Side-chain changes in a minibinder against an Rrf2 family regulator

The target was an Rrf2 family transcriptional regulator from Armatimonadota.

Target sequence: MISSRGKYATRALLHLAQREGQAPVSIQEISERQVIPLKFLEQILLTLKQAGFVTSRKGPGGGYQLAKSATKISLGEVVRVFEGPLALVSCASVTRFGECGCPHPEVCGLREVWIEARHALAQVLDLTTFADIVQRQSHLEAGHHAIHDFSI

Starting binder sequence: QTLKDKLFDVLDERAGDDDGKKAELLFAVDDLMRRAYGIDLFALIENEEEYDLEEEFSGEVEDEDVEEVAEEHGVSPEELEELLREIIRRLLQ

Structure prediction before any mutation:
């Protein structure tokens, strides 16, 4: 399961990706719109900035914006900053056959399946950019409005 | 005093005015809590009524977990372990 900090970080970046090309976005707007506690968001945005995904500007009209195009930021690279390799795959649960020790670890078929699953997950995350996510969200919003209009 | 206030009081004491250090320590201890206790620190702080803190923190922390997390975050294992112990102590008060 993705952690709370990973959920908050990806939501914050998605908000900035939606606002790409506009004025910098205040931390208060991100906090309120994405429902992220302000003190956690401060630390998350600092980490995103240090990783090269966002920039900030001080003063009136300041705030946060993407440091590079949303087409060049993959979901996978952001997730790795906050979750690390262990957070993407629950490797600790891979060998739970009911006992702590695998009888034959060198020929564990379950381990092979978990490695394959991790690769498949990484492929999805690395091929998905924040621009793709914005586009998917816009498509879903259009569909939601169409359903609402037909329900009258 | 909320659990969030207790957490950030400890982080501020350890990091001082170094915001970069504060973020590093927060995410390092969040990782260590997840590995040692299965606890999402952010979720704990926001939903304290859903946790029995004394039960959640009853286990020992493995040295291997401390060392791995410390290396991943570029902090000393001693600093990280001391940080975790102080945070737990404050949260249990």
């Amino acid at each position: 399961m993705i952690s709370s900090r990973g959920k908050y970080a990806t939501r914050a970046l998605l908000h900035l990706a939606q606002r790409e090309g506009q004025a910098p976005v205040s931390i208060q707007e991100i906090s309120e719109r994405q429902v992220i506690p302000l003190k956690f968001l401060e630390q998350i945005l600092l980490t995103l900035k240090q990783a090269g995904f966002v920039t900030s500007r001080k003063g009136p009209g300041g705030g946060y914006q993407l440091a590079k195009s949303a087409t060049k930021i993959s979901l996978g690279e952001v997730v790795r900053v906050f979750e690390g390799p262990l957070a993407l795959v629950s490797c600790a649960s891979v060998t739970r056959f009911g006992e702590c020790g695998c009888p034959h670890p060198e020929v564990c078929g379950l381990r092979e399946v978990w490695i394959e699953a991790r690769h498949a997950l990484a492929q999805v995350l690395d091929l998905t950019t924040f621009a793709d996510i914005v586009q998917r969200q816009s498509h879903l919003e259009a569909g939601h409005h169409a359903i609402h209009d037909f329900s009258i | 005093q909320t659990l969030k206030d207790k957490l950030f009081d400890v982080l501020d004491e350890r990091a001082g005015d170094d915001d970069g250090k504060k973020a590093e320590l927060l995410f390092a201890v969040d990782d260590l809590m997840r590995r040692a206790y299965g606890i999402d620190l952010f979720a704990l702080i926001e939903n304290e009524e859903e946790y029995d803190l004394e039960e959640e923190f009853s286990g020992e922390v493995e040295d291997e977990d401390v060392e791995e997390v410390a290396e991943e975050h570029g902090v000393s294992p001693e600093e990280l372990e001391e940080l975790l112990r102080e945070i737990i102590r404050r949260l249990l008060q």

All structures and outcomes here were computed rather than measured, with each effect judged by comparing predicted interfaces.

The first mutant, lysine in place of the binder's Phe8, was checked in silico and looked like a large downgrade from the starting design, which served as the reference. In helix 1, Phe8 had rested against the target's Lys39, Phe40 and Gln43. With lysine there, the binder could not be placed reliably on the target. The change probably both removed aromatic packing and brought a positive charge close to that of Lys39.

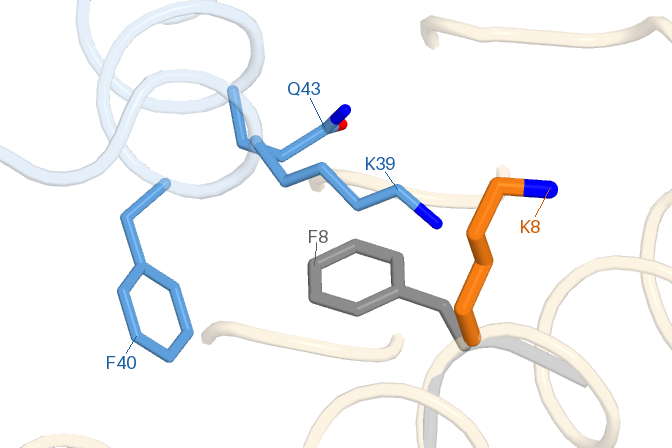
Lysine (orange) in place of binder Phe8 (gray), overlaid on the earlier design's pose, with target Lys39, Phe40 and Gln43 in blue. Here and below, any dashes link polar atoms that lie close in one sampled model; a bond that most other predictions lack is treated as absent in the text.

With arginine in place of the binder's Asp31, predicted affinity for the target decreased sharply. Asp31, in helix 2, had formed a salt bridge with the target's Arg5, and the mutant had no dependable binding mode. The likely cause was the charge reversal, which turned an attracting pair into a repelling one.

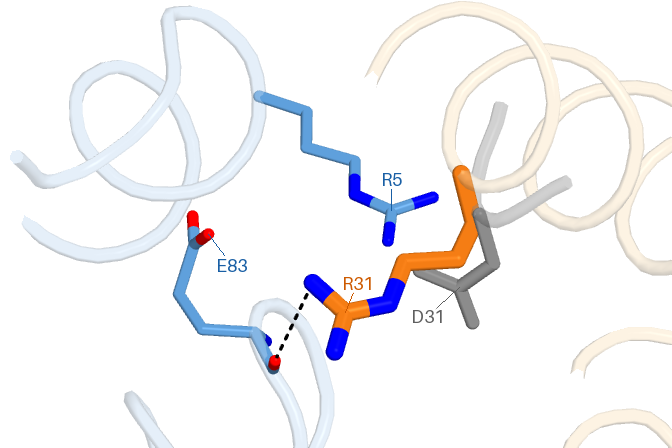
Arginine in place of binder Asp31, with target Arg5 and Glu83.

When threonine was introduced in place of the binder's Phe27, the modelled complex was much weaker. This helix 2 phenylalanine had packed against the target's Arg5, Gln43, Ile44, Thr47 and Phe82, while its backbone hydrogen-bonded to Arg5. The mutant's placement was too uncertain for its contacts to be read, but a short, polar side chain presumably could not cover the patch that the ring had spanned.

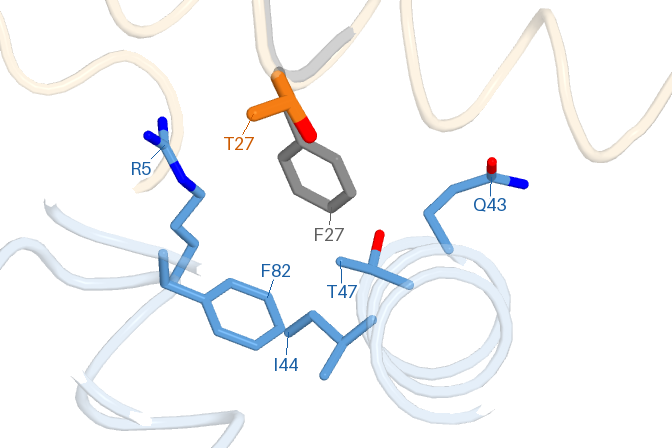
Threonine in place of binder Phe27, with target Arg5, Gln43, Ile44, Thr47 and Phe82.

In silico, the affinity of the mutant with alanine in place of the binder's Ile45 improved greatly over the reference. Both the old and the new side chain touched the target's Phe40 from helix 3, and the binder's Lys4 now packed against that ring too. Trimming a bulky, branched residue may have let the binder settle more closely around Phe40. The Ala45 mutant became the reference.

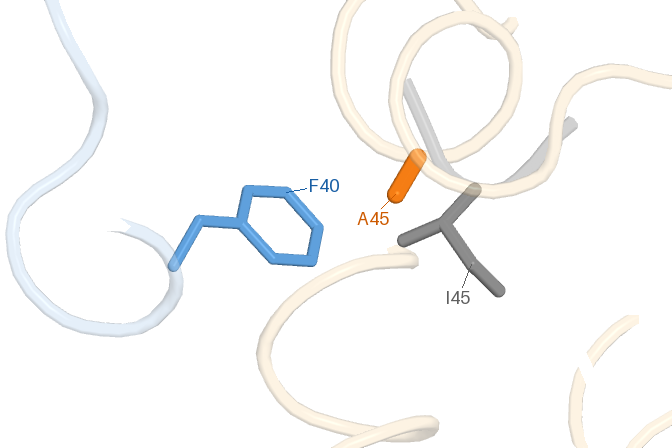
Alanine in place of binder Ile45, with target Phe40.

Valine in place of the binder's Ala23 had essentially no effect on predicted binding. In helix 2, Ala23 had made a backbone hydrogen bond to the target's Gln43, whereas valine packed against Gln43 and its neighbour Leu46. Meanwhile, binder Leu26 lost contact with target Phe40, and binder Phe27 with target Gln43. The gains and losses may have cancelled, and the change was not kept.

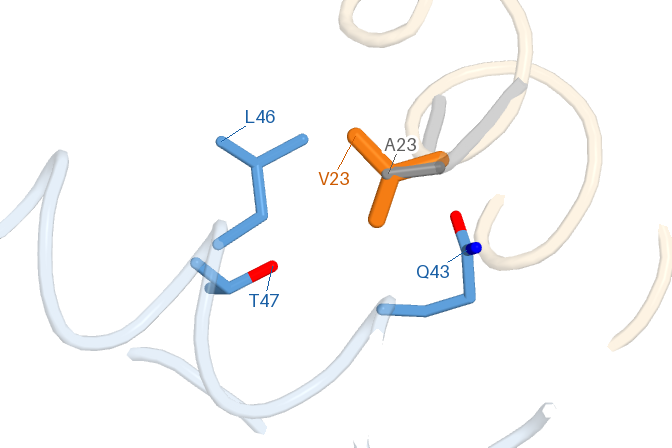
Valine in place of binder Ala23, with target Gln43, Leu46 and Thr47.

If the binder acquired lysine in place of Ala23, the complex was expected to be far less stable. Lysine kept the backbone hydrogen bond to the target's Gln43, and it added packing with target Gln43 and Leu46 and a hydrogen bond to target Gln50. These contacts did not explain the result. Confining a long, charged side chain may have cost more than the new interactions returned.

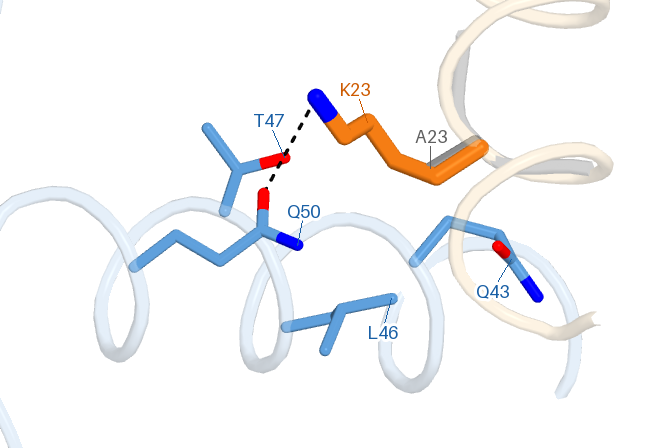
Lysine in place of binder Ala23, with target Gln43, Leu46, Thr47 and Gln50.

Checked computationally, leucine in place of the binder's Phe57 looked like a wash. Neither side chain made lasting contact with the target from this position in helix 4, which fitted the indifference to swapping one hydrophobic residue for another. The reference kept Phe57.

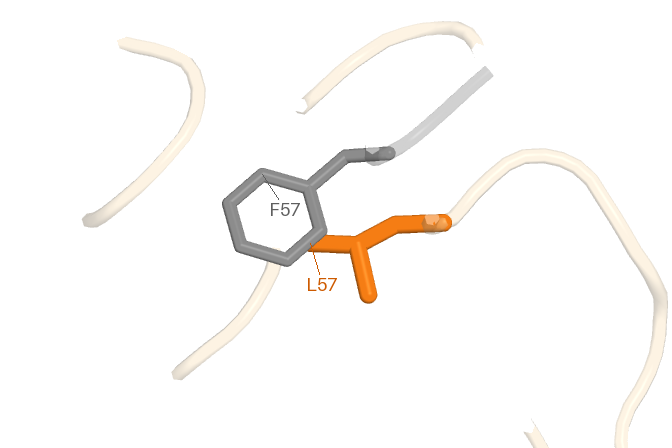
Leucine in place of binder Phe57, with no target residue near enough to be drawn.

The predicted affinity of the mutant with serine in place of the binder's Phe27 fell steeply. In the reference, the ring lay against the target's Arg5, Gln43, Thr47 and Phe82, with a backbone hydrogen bond to Arg5. Serine only grazed Arg5 and Thr47, and binder Leu26 came away from target Phe40. Together with the threonine result, this suggested that the site needed a large hydrophobic surface, which neither small hydroxyl side chain could supply.

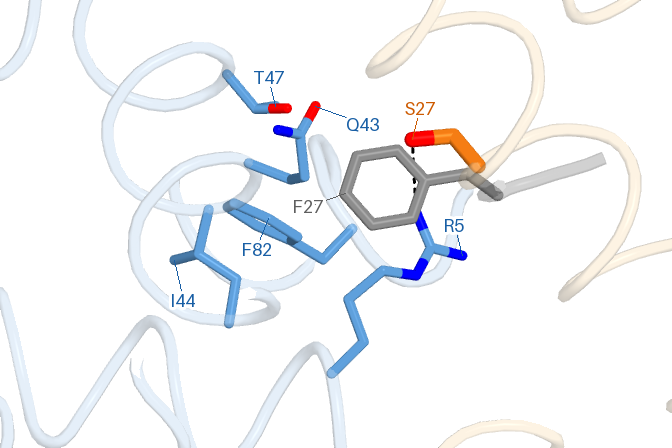
Serine in place of binder Phe27, with target Arg5, Gln43, Ile44, Thr47 and Phe82.

When arginine was put in place of the binder's Asp40, the computed complex was far weaker. From its loop, Asp40 had nestled against the target's Ser4 and hydrogen-bonded to both its backbone and its side chain. No trustworthy arrangement emerged for the mutant. A carboxylate can accept hydrogen bonds at the start of a helix, where Ser4 sat, so a long, positive hydrogen-bond donor was probably a poor substitute, particularly with target Arg5 next door.

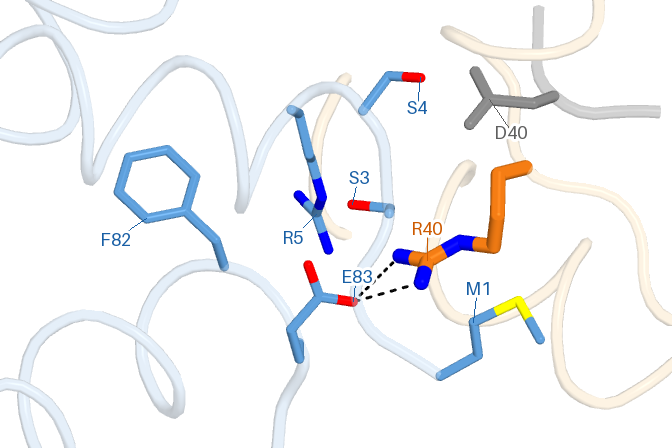
Arginine in place of binder Asp40, with target Met1, Ser3, Ser4, Arg5, Phe82 and Glu83.

In silico, affinity with arginine in place of the binder's Ala45 declined heavily relative to the reference. Alanine had sat against the target's Phe40, while the arginine mutant could not be positioned with any certainty. Since isoleucine had also done much worse than alanine, limited room was the simplest inference, with charge a possible extra penalty. Ala45 stayed.

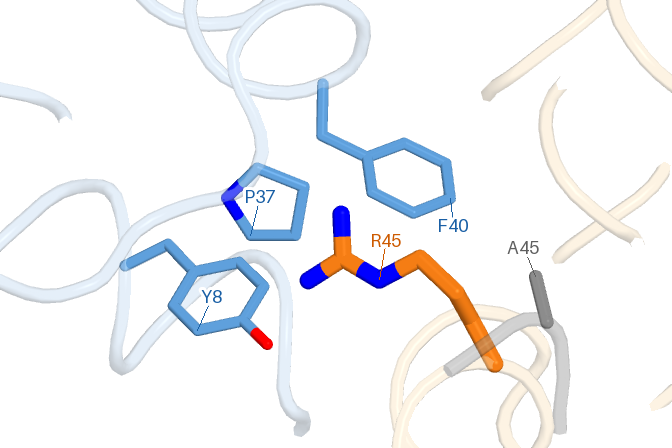
Arginine in place of binder Ala45, overlaid on the earlier design's pose, with target Tyr8, Pro37 and Phe40.

Methionine in place of the binder's Phe42 was favorable for predicted binding. From helix 3, it packed against the same target residues as phenylalanine had, namely Ser4, Arg5, Tyr8 and Phe40, so the contacts alone did not account for the gain. A flexible hydrophobic chain may have fitted among them more comfortably than a rigid ring. This mutant, carrying Met42 and Ala45, became the reference.

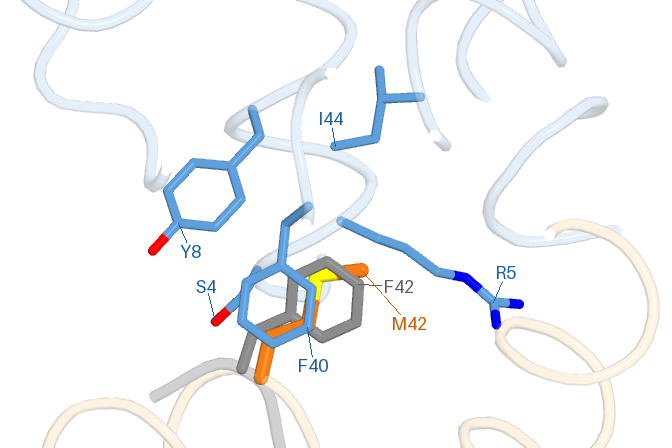
Methionine in place of binder Phe42, with target Ser4, Arg5, Tyr8, Phe40 and Ile44.

A binder given tryptophan in place of Met42 was predicted to form a much less stable complex. Tryptophan still touched the target's Arg5, Tyr8 and Phe40, but it left Ser4 and reached Ile44. Elsewhere, binder Phe27 lost its contact with target Ile44, and binder Lys4 its contact with target Lys39. The larger ring probably crowded the site, in keeping with methionine having outperformed phenylalanine as well.

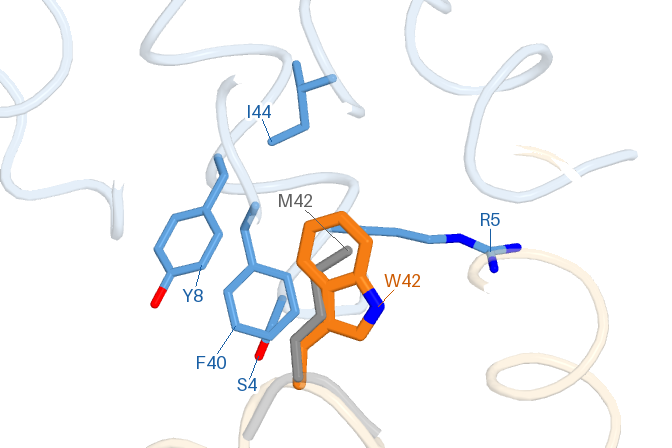
Tryptophan in place of binder Met42, with target Ser4, Arg5, Tyr8, Phe40 and Ile44.

Tryptophan in place of the binder's Leu26 was checked in silico and looked like a major downgrade. Leucine had packed from helix 2 against the target's Phe40 and Gln43, and the prediction found no convincing way to seat the mutant. Both residues are hydrophobic, so size and shape were the likelier problem, although no new contacts were available to confirm it.

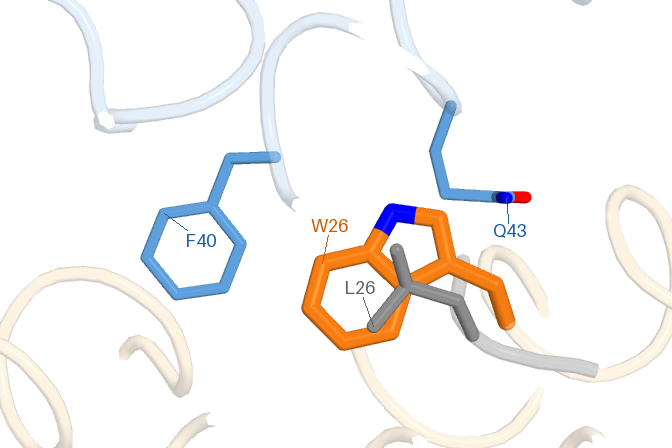
Tryptophan in place of binder Leu26, with target Phe40 and Gln43.

With valine in place of the binder's Ala23, this time alongside Met42, predicted affinity was roughly maintained. Here valine preserved the backbone hydrogen bond to the target's Gln43 while adding packing with target Gln43 and Leu46, but binder Phe27 lost touch with target Ile44. In both backgrounds, then, extra contact at position 23 came with a loss at Phe27, which may have offset it. The reference retained alanine.

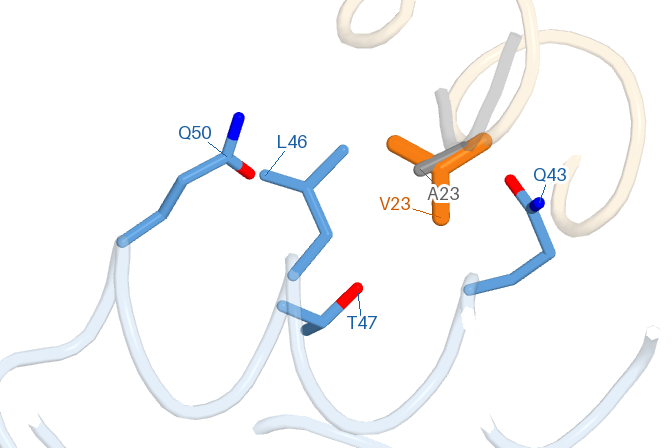
Valine in place of binder Ala23, with target Gln43, Leu46, Thr47 and Gln50.

When methionine was introduced in place of the binder's Lys4, the modelled complex was tighter. Lysine, in helix 1, had leaned on the target's Lys39 and Phe40, and methionine kept both contacts while extending to target Pro37. The binder's Glu46 also gained a hydrogen bond to target Tyr8 and packing with Tyr8 and Phe40. An uncharged chain of similar length probably suited the proline and the aromatic ring better, and it removed a positive charge from beside Lys39. The change was kept.

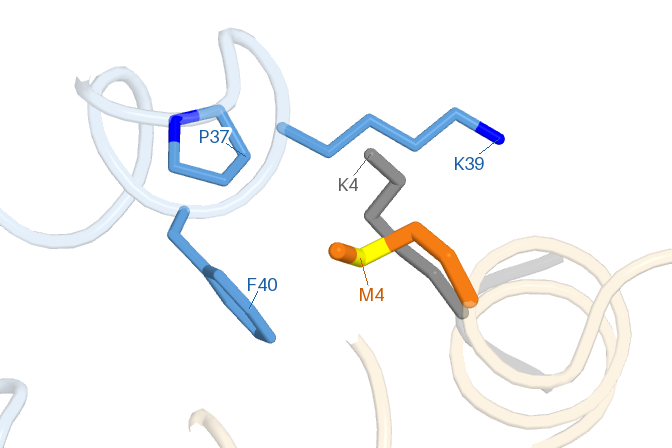
Methionine in place of binder Lys4, with target Pro37, Lys39 and Phe40.

The best design overall combined methionine in place of Lys4, methionine in place of Phe42 and alanine in place of Ile45. Its interface was modelled with confidence, and its predicted binding was far better than that of the starting design.

Final binder sequence: QTLMDKLFDVLDERAGDDDGKKAELLFAVDDLMRRAYGIDLMALAENEEEYDLEEEFSGEVEDEDVEEVAEEHGVSPEELEELLREIIRRLLQ

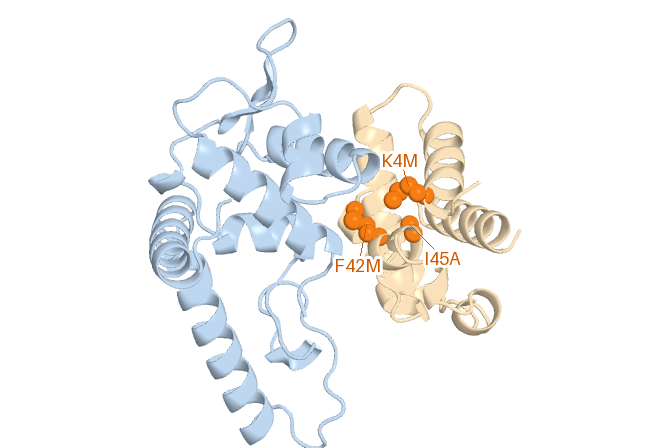
The whole final complex, with the target in pale blue, the binder in pale orange and the side chains that differ from the start as orange spheres.

For a binder against this target, the predictions favored well-fitted hydrophobic packing around the target's Phe40 and Gln43. On the binder, that meant aromatic rings at Phe8 and Phe27, a medium-sized aliphatic residue at Leu26, flexible methionines at positions 4 and 42, and a small alanine at 45. They also favored acidic partners for the target's N-terminal region, with binder Asp40 hydrogen-bonding to target Ser4 and binder Asp31 pairing with target Arg5. The final model had further salt bridges from binder Asp30, Asp5 and Glu72 to target Arg5, Lys39 and Arg96 respectively, though no mutant tested them.

The predictions argued against positive side chains at binder positions 8, 23, 31, 40 and 45, small polar residues at 27, and tryptophan at 26 or 42. Valine at 23 and leucine at 57 were tolerated without benefit. Touching more of the target was no guarantee of better predicted binding, and the largest single gain came from making a side chain smaller.